# Reading the interface between a minibinder and a DUF2383 protein

The starting design is a 69-residue, three-helix minibinder that lies against a DUF2383 domain-containing protein from Mucilaginibacter. All structures and binding outcomes here are computed predictions, with no experiment behind them.

Target sequence: MENTNDKLQEQLEHLLLICNDGIEGYRKAADKSKGIEFTTLFTDYVIQRTEYANELKAQIRQLGGDADNQTGGTLGTLHRLWIDIKYKLTNDEEHVALEACITGEKAAIASYDEVLQGDTLTPELRELLQDQRDGIERALIKAEQLLRVYS

Starting design: SSNYAFVLILILFSLNTTLYAYGGKNAEKILEDFKQWVKDVVDDPEVIDFMNDLMDEKYEEYLERMRRR

Predicted complex (target, then binder):
């Protein structure tokens, strides 16, 4: 495992970190949202990213890596923020939430594209990551459509 | 009655993801753009300062990881 597998493992761990970070953020957003449209959107994102995270974990374990405890860097920060700031925000919260979601999803797609442009992937893993990336793009399009309604 | 902290949570998540995806030479500009965004959507200076501290922490963590490469 001294060659491309070490690089591939690091790449998959990076994508897993992105998925886990999104799961934590979207779970909190779904729990705290006030509209059925928002709750549905963020719940669907949680379900999708959990599936992707589980697929990535399986691949990391096949490479001999430890996929447990791969959390996004925001987990502890999210807990503290939730406690301290729950009532001090301006209007247009749904609009800002969608903009933040869109910004994060575009960055996630870029991270997948970077891995997909490399030469570390088997055909089967390339197809898996391409499918995940395409699913994230569809989720991004839904968020952009909803933003137009809330503008 | 409303709990709007989830919006700030999403902004912080978005910052972290954007730094790792697009950072490099752009990392400082990304941080400054996100700080301005928080300033635009939050009307409480103490909350703005708190968020700036959290974003500075994420930025420093990012720099530390990149220096080890």

Helix 1 supplies most of the interface. Its Phe6, Val7 and Leu10 gather around target Ala97, while Thr17, Ala21 and Tyr22 meet target Ala107. On helix 2, Val41 hydrogen-bonds to target Thr90, and on helix 3, Phe50 and Leu54 rest against target Leu81.

Each round alters the working design, meaning the best so far, and is judged against it. Substitutions always refer to the binder.

## Helix 1 and the loops

Round 1. Consider I11W, which is predicted to worsen binding greatly. Binder Ile11 only grazes target Val96 and Ala100. Tryptophan settles against Val96, but binder Val7 loses target Glu93 and binder Ile9 loses target Leu81. The large ring may disturb how helix 1 sits, and the starting design stays.

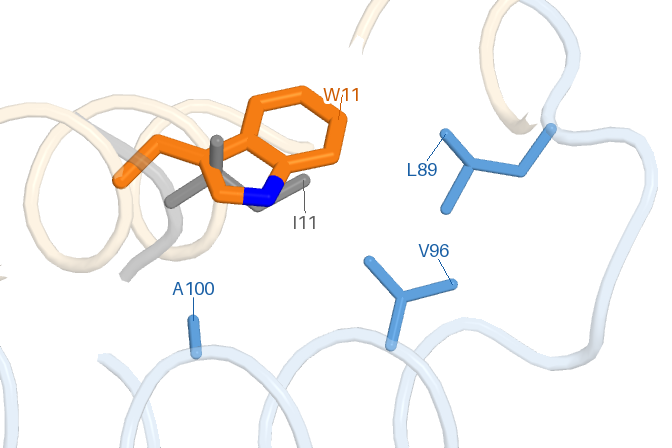
I11W beside target Leu89, Val96 and Ala100, with the old side chain gray, the new one orange and target residues blue. The close-ups each come from a single predicted structure, whose polar contacts are dashed; the text goes by what most predictions agree on, which may be fewer bonds.

Round 2. Against the target, L12M with D44S makes for a far worse predicted binder. Binder Leu12 lies against target Thr77, whereas Asp44, in a binder loop, has no consistent partner. The variant cannot be placed reliably, so its contacts offer no explanation. Neither substitution is kept.

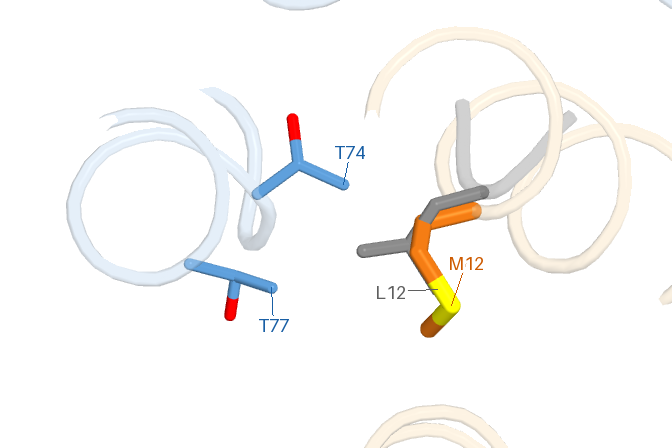
L12M near target Thr74 and Thr77, with the variant laid onto the earlier pose.

Round 3. Once N3E is introduced, the modelled binder becomes neither appreciably tighter nor weaker. Binder Asn3, just before helix 1, brushes target Lys32, and glutamate instead forms a salt bridge with target Lys34. Water competes for such charges, which may explain the lack of benefit. Asn3 stays.

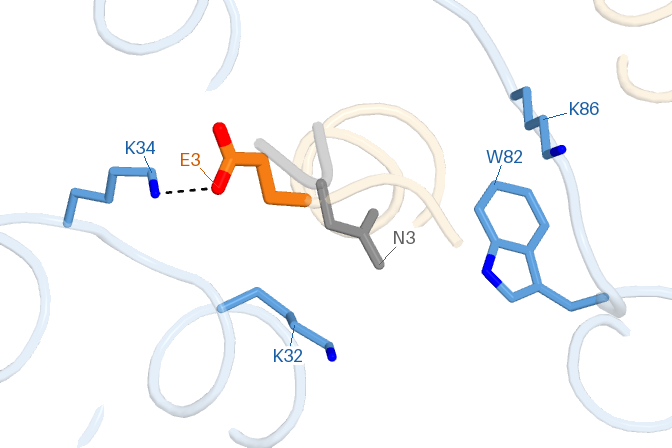
N3E with target Lys32 and Lys34.

## Around helix 3

Round 4. Predicted binding after V42W and K58T is much weaker. Beforehand, binder Val42 skims the target loop from Lys88 to Thr90, and binder Lys58 hydrogen-bonds to the backbone of target Gly73. Tryptophan might crowd the loop, or threonine might fall short of Gly73, but no dependable pose emerges to settle it. Both are dropped.

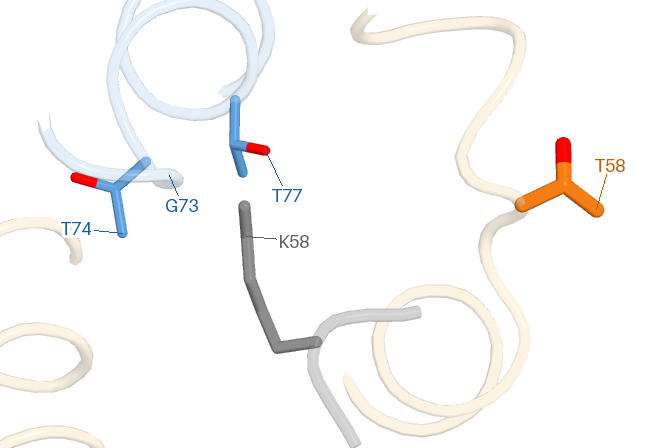
K58T near target Gly73, Thr74 and Thr77, with the variant laid onto the earlier pose.

Round 5. F50E is predicted to render the binder more potent at binding the target. Binder Phe50 lies against target Arg80, Leu81 and Ile85, while glutamate only just reaches Arg80. New contacts appear elsewhere: binder Phe6, Thr17 and Arg65 meet target Phe42, Gly104 and Leu17, respectively. Removing the ring perhaps lets the whole binder settle differently. F50E enters the working design.

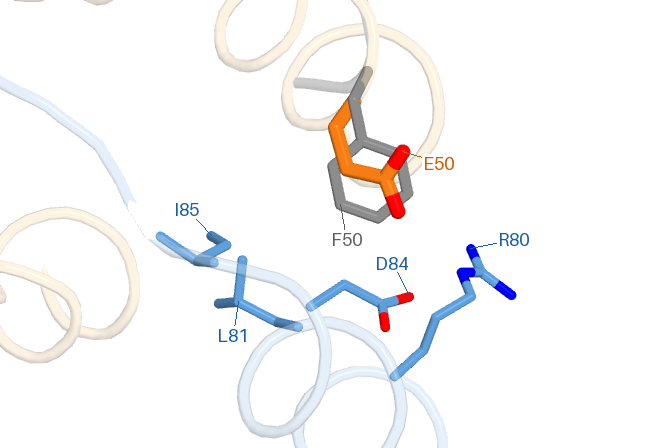
F50E with target Arg80, Leu81, Asp84 and Ile85.

Round 6. Consider E61Q, which tends to leave computed binding alone. Binder Glu61 is at the fringe of the interface near target Gly73, and glutamine makes only glancing contact there and with target Thr77. Although binder Thr17 loses target Gly104, the charge at this position seems to matter little. Glu61 remains.

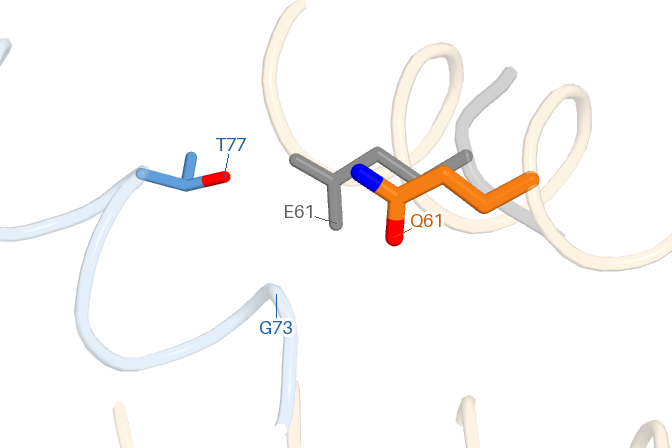
E61Q beside target Gly73 and Thr77.

## The C-terminal end of helix 1

Round 7. A21L makes for a much worse binder in the prediction. Binder Ala21 sits against target Ala107, a pairing of small side chains that lets helices approach closely. Leucine plausibly needs more room than exists, though the variant has no trustworthy pose to confirm this. Ala21 is retained.

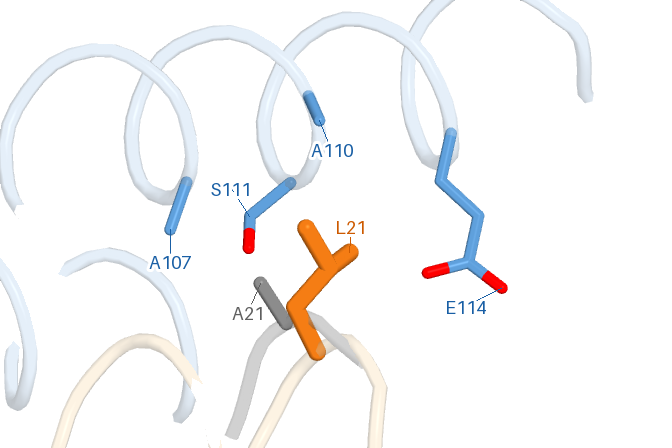
A21L with target Ala107, Ala110, Ser111 and Glu114.

Round 8. Once Y20R is introduced, the binder is expected to hold more tightly. Binder Tyr20 rests on target His14 and Leu17. Arginine lies along target Leu17, Ile18 and Asp21, makes a backbone hydrogen bond to His14 and forms a salt bridge with Asp21. Its long hydrocarbon stem and positive tip appear to suit a nonpolar patch bordered by an acid. Binder Phe6, Leu10 and Phe13 also gain contacts, and Y20R is carried forward.

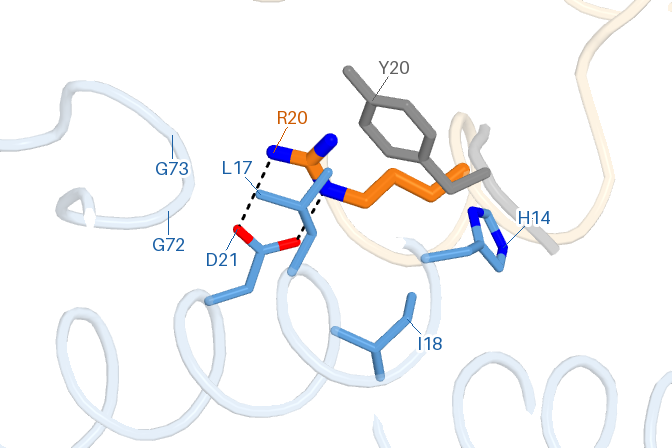
Y20R among target His14, Leu17, Ile18 and Asp21.

## The surface around target Val96 and Ala97

Round 9. Modelled binding after V41L is weaker. Leucine preserves the backbone hydrogen bonds from binder Val41 to target Thr90 and the contact with target Val96, and it adds target Leu89 and Asn91. Elsewhere, binder Ile9 gains target Trp82 while binder Leu10 loses target Cys101. These contacts do not clearly explain the decline. Val41 stays.

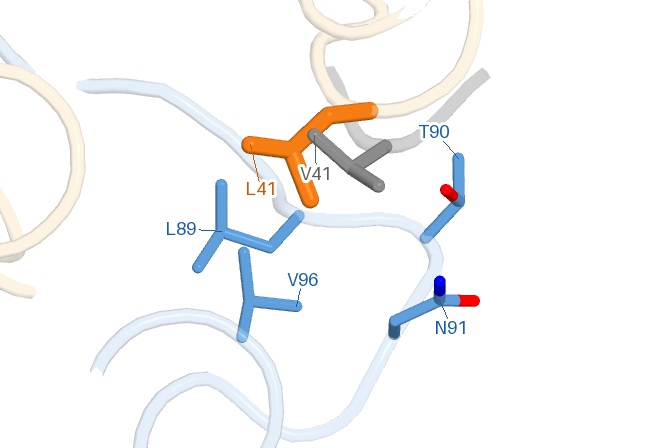
V41L beside target Leu89, Thr90, Asn91 and Val96.

Round 10. Together, F6A and V7A render the design a more potent predicted binder. Binder Phe6 spans target Ala29, Lys32, Ser33, Phe38, Phe42 and Ala97, of which alanine keeps only Ala29. Binder position 7 gives up target Leu89 and Glu93 but retains Val96 and Ala97.

Meanwhile, binder Asn3 gains hydrogen bonds with target Lys34, Glu93 and Glu94, although binder Leu10 and Phe13 shed some contacts. Smaller side chains may let the start of helix 1 draw closer. Neither substitution can be credited alone, and both join the working design.

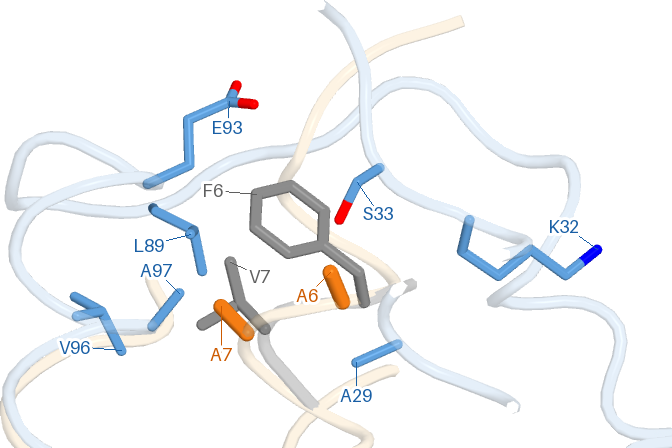
F6A and V7A with target Ala29, Lys32, Glu93, Val96 and Ala97.

Round 11. Consider L10F, which sharply worsens predicted binding. Binder Leu10 nestles among target Tyr26, Ala29, Phe42 and Ala97. Phenylalanine keeps these and reaches target Ala100 and Cys101, but other contacts rearrange, with binder Ile9 losing target Lys32 and binder Val47 losing target Trp82. The pocket probably fits leucine better than a rigid ring. Leu10 remains.

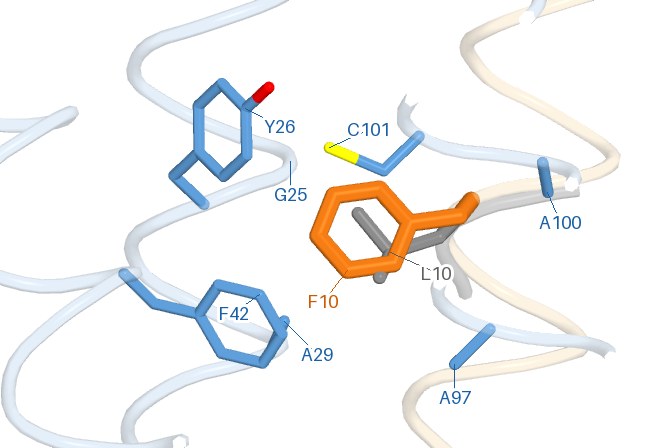
L10F among target Tyr26, Ala29, Phe42, Ala97, Ala100 and Cys101.

Round 12. Against the target, A6D with W37R is expected to make a far worse binder. Binder Ala6 touches target Ala29, and binder Trp37 covers target Glu99 and Ala100. Both substitutions put charge where nonpolar groups were packed, which could be costly, but the variant's placement is too uncertain to tell. Neither is adopted.

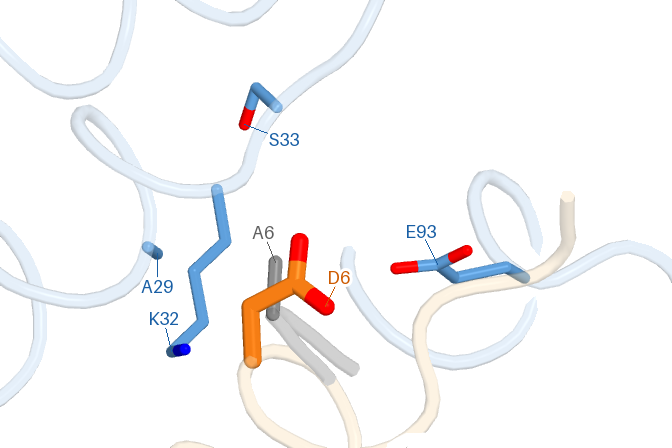
A6D with target Ala29, Lys32, Ser33 and Glu93.

## The flanks and the middle of helix 1

Round 13. Once D43A and R65M are introduced, predicted binding is about as tight as before. Binder position 43 loosens its contact with target Thr90, and position 65 lets go of target Leu17. Binder Glu50 trades target Trp82 for a salt bridge with target Arg80, among other shifts that may offset the losses. The working design is unchanged.

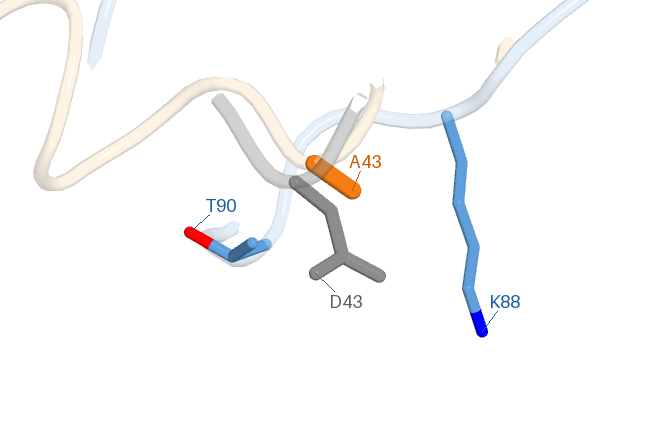
D43A beside target Lys88 and Thr90.

Round 14. Computed binding after N3D and F13W is far weaker. The binder changes pose, and its position 3 loses the hydrogen bonds to target Lys34, Glu93 and Glu94. Binder Phe13 lies over target Asp21, Glu24, Gly25 and Leu75, whereas tryptophan meets target Thr103. Either an acid near the target glutamates or an oversized ring could drive the move. Both are discarded.

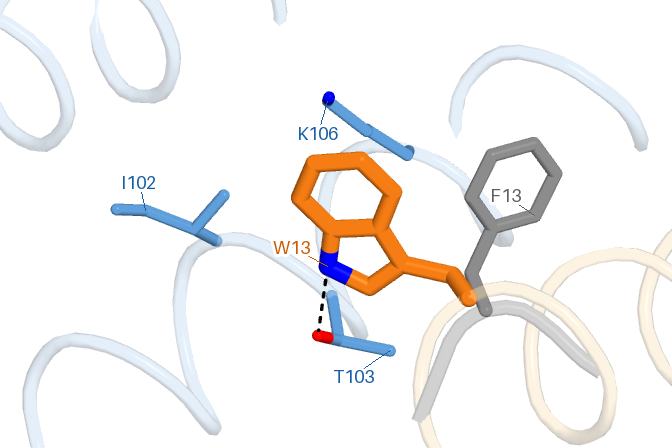
F13W near target Ile102, Thr103 and Lys106, with the old binder laid onto the new pose.

Round 15. F13R with D43N is predicted to render the binder much less potent. Arginine might seem suited to target Asp21 and Glu24, but binder Phe13 also covers target Gly25 and Leu75, where a flat nonpolar ring may fit better. With binder Asp43 also changing beside target Thr90, and no reliable pose, the cause remains open. The pair is left behind.

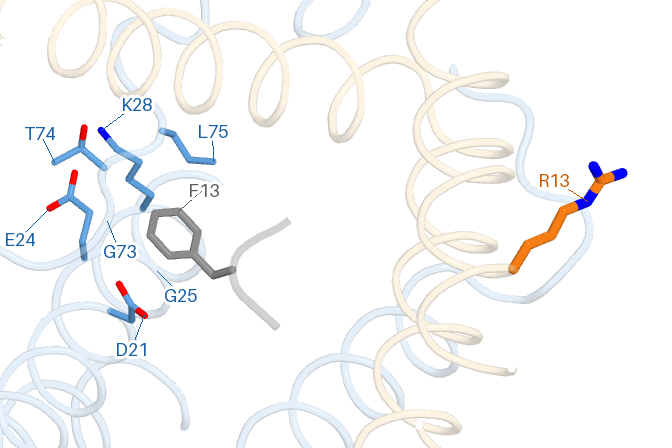
F13R near target Asp21, Glu24, Gly25 and Leu75, with the variant laid onto the earlier pose.

## Along helix 1 and the target's Thr90 loop

Round 16. Consider Y4F with V41S, which leaves predicted binding about the same. At binder position 4, phenylalanine keeps tyrosine's contacts with target Tyr87, Leu89 and Glu93 and adds Lys88, though the backbone hydrogen bond to Glu93 disappears. Binder Ser41 loses target Val96 but still bonds to target Thr90 through its backbone, which may be why it is tolerated. Neither substitution is retained.

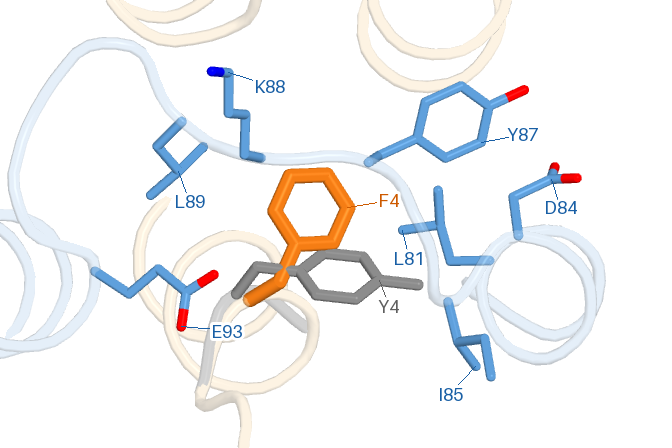
Y4F with target Tyr87, Lys88, Leu89 and Glu93.

Round 17. I11F with R20Y makes for a far worse modelled binder. Restoring binder Tyr20 removes the salt bridge to target Asp21 and leaves it touching only target Leu17. Binder Phe11 presses on target Val96, as tryptophan did in round 1. Given rounds 1 and 8, both substitutions may contribute, despite new hydrogen bonds from binder Ser14. Ile11 and Arg20 stay.

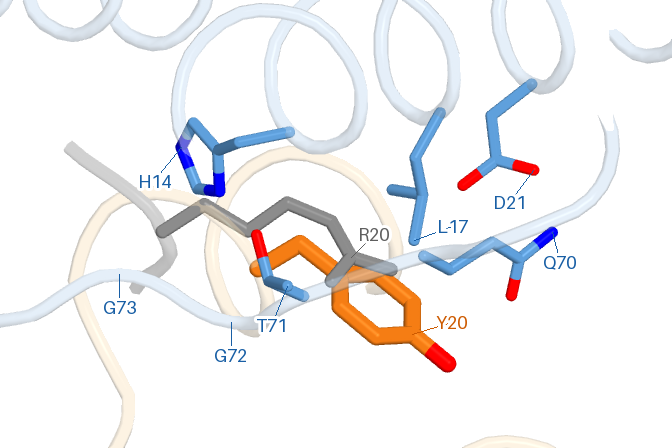
R20Y beside target His14, Leu17 and Asp21.

Round 18. Once N3M and V41A are introduced, expected affinity hardly moves. Binder Met3 loses the hydrogen bonds to target Lys34 and Glu94 but keeps the backbone bond to Glu93, and lying against target Ser33, Phe38, Glu93 and Glu94 may compensate. Binder Ala41, like serine, releases target Val96 while holding Thr90. The working design stands.

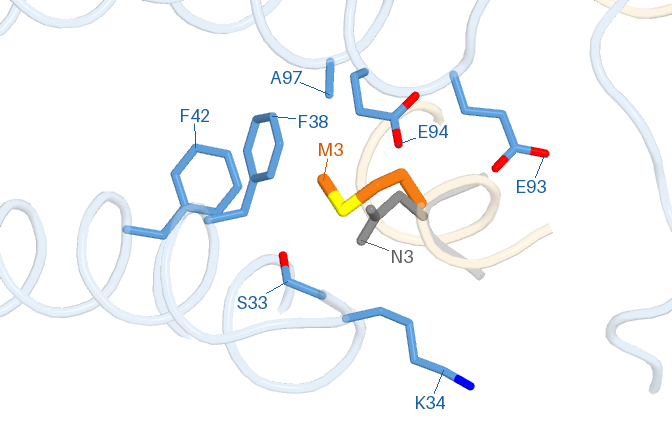
N3M among target Ser33, Lys34, Phe38, Glu93 and Glu94.

## The interface as a whole

The best design is the one from round 10. It carries F6A, V7A, Y20R and F50E, has a confidently modelled interface, and is predicted to bind far better than the start.

Final design: SSNYAAALILILFSLNTTLRAYGGKNAEKILEDFKQWVKDVVDDPEVIDEMNDLMDEKYEEYLERMRRR

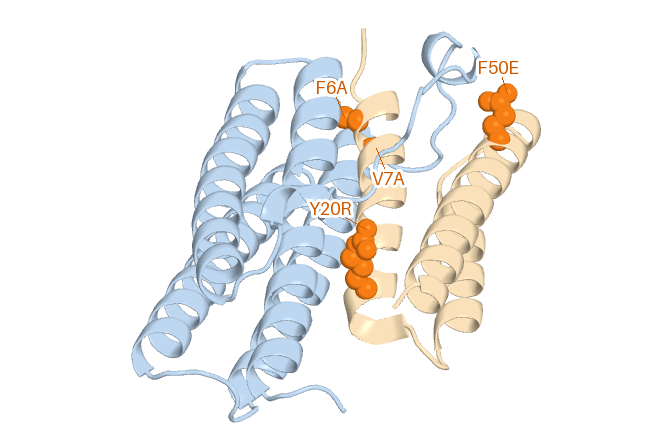
The final complex, with the target pale blue, the binder pale orange and the side chains that differ from the start as orange spheres.

The predictions favor a closely seated helix 1 with carefully sized side chains. On the binder, that means alanines together at 6 and 7, leucine at 10 in the pocket by target Tyr26 and Phe42, and alanine at 21 opposite target Ala107. Arginine is preferred to tyrosine at 20, where it pairs with target Asp21. Binder Phe13 and Trp37 look worth preserving, although they were changed only alongside other residues.

Beyond helix 1, binder position 41 holds target Thr90 through its backbone. Valine serves there, as do serine and alanine in the pairs tried, while leucine fares worse. Helix 3 lies against target Trp82, with glutamate favored over phenylalanine at binder position 50.

The predictions argue against aromatic bulk at binder positions 10 and 11, leucine at 21 and, less certainly, charge at 6, 13 or 37. Extra contact at one residue is a poor guide on this target, so judge each side chain by how the whole binder sits afterward.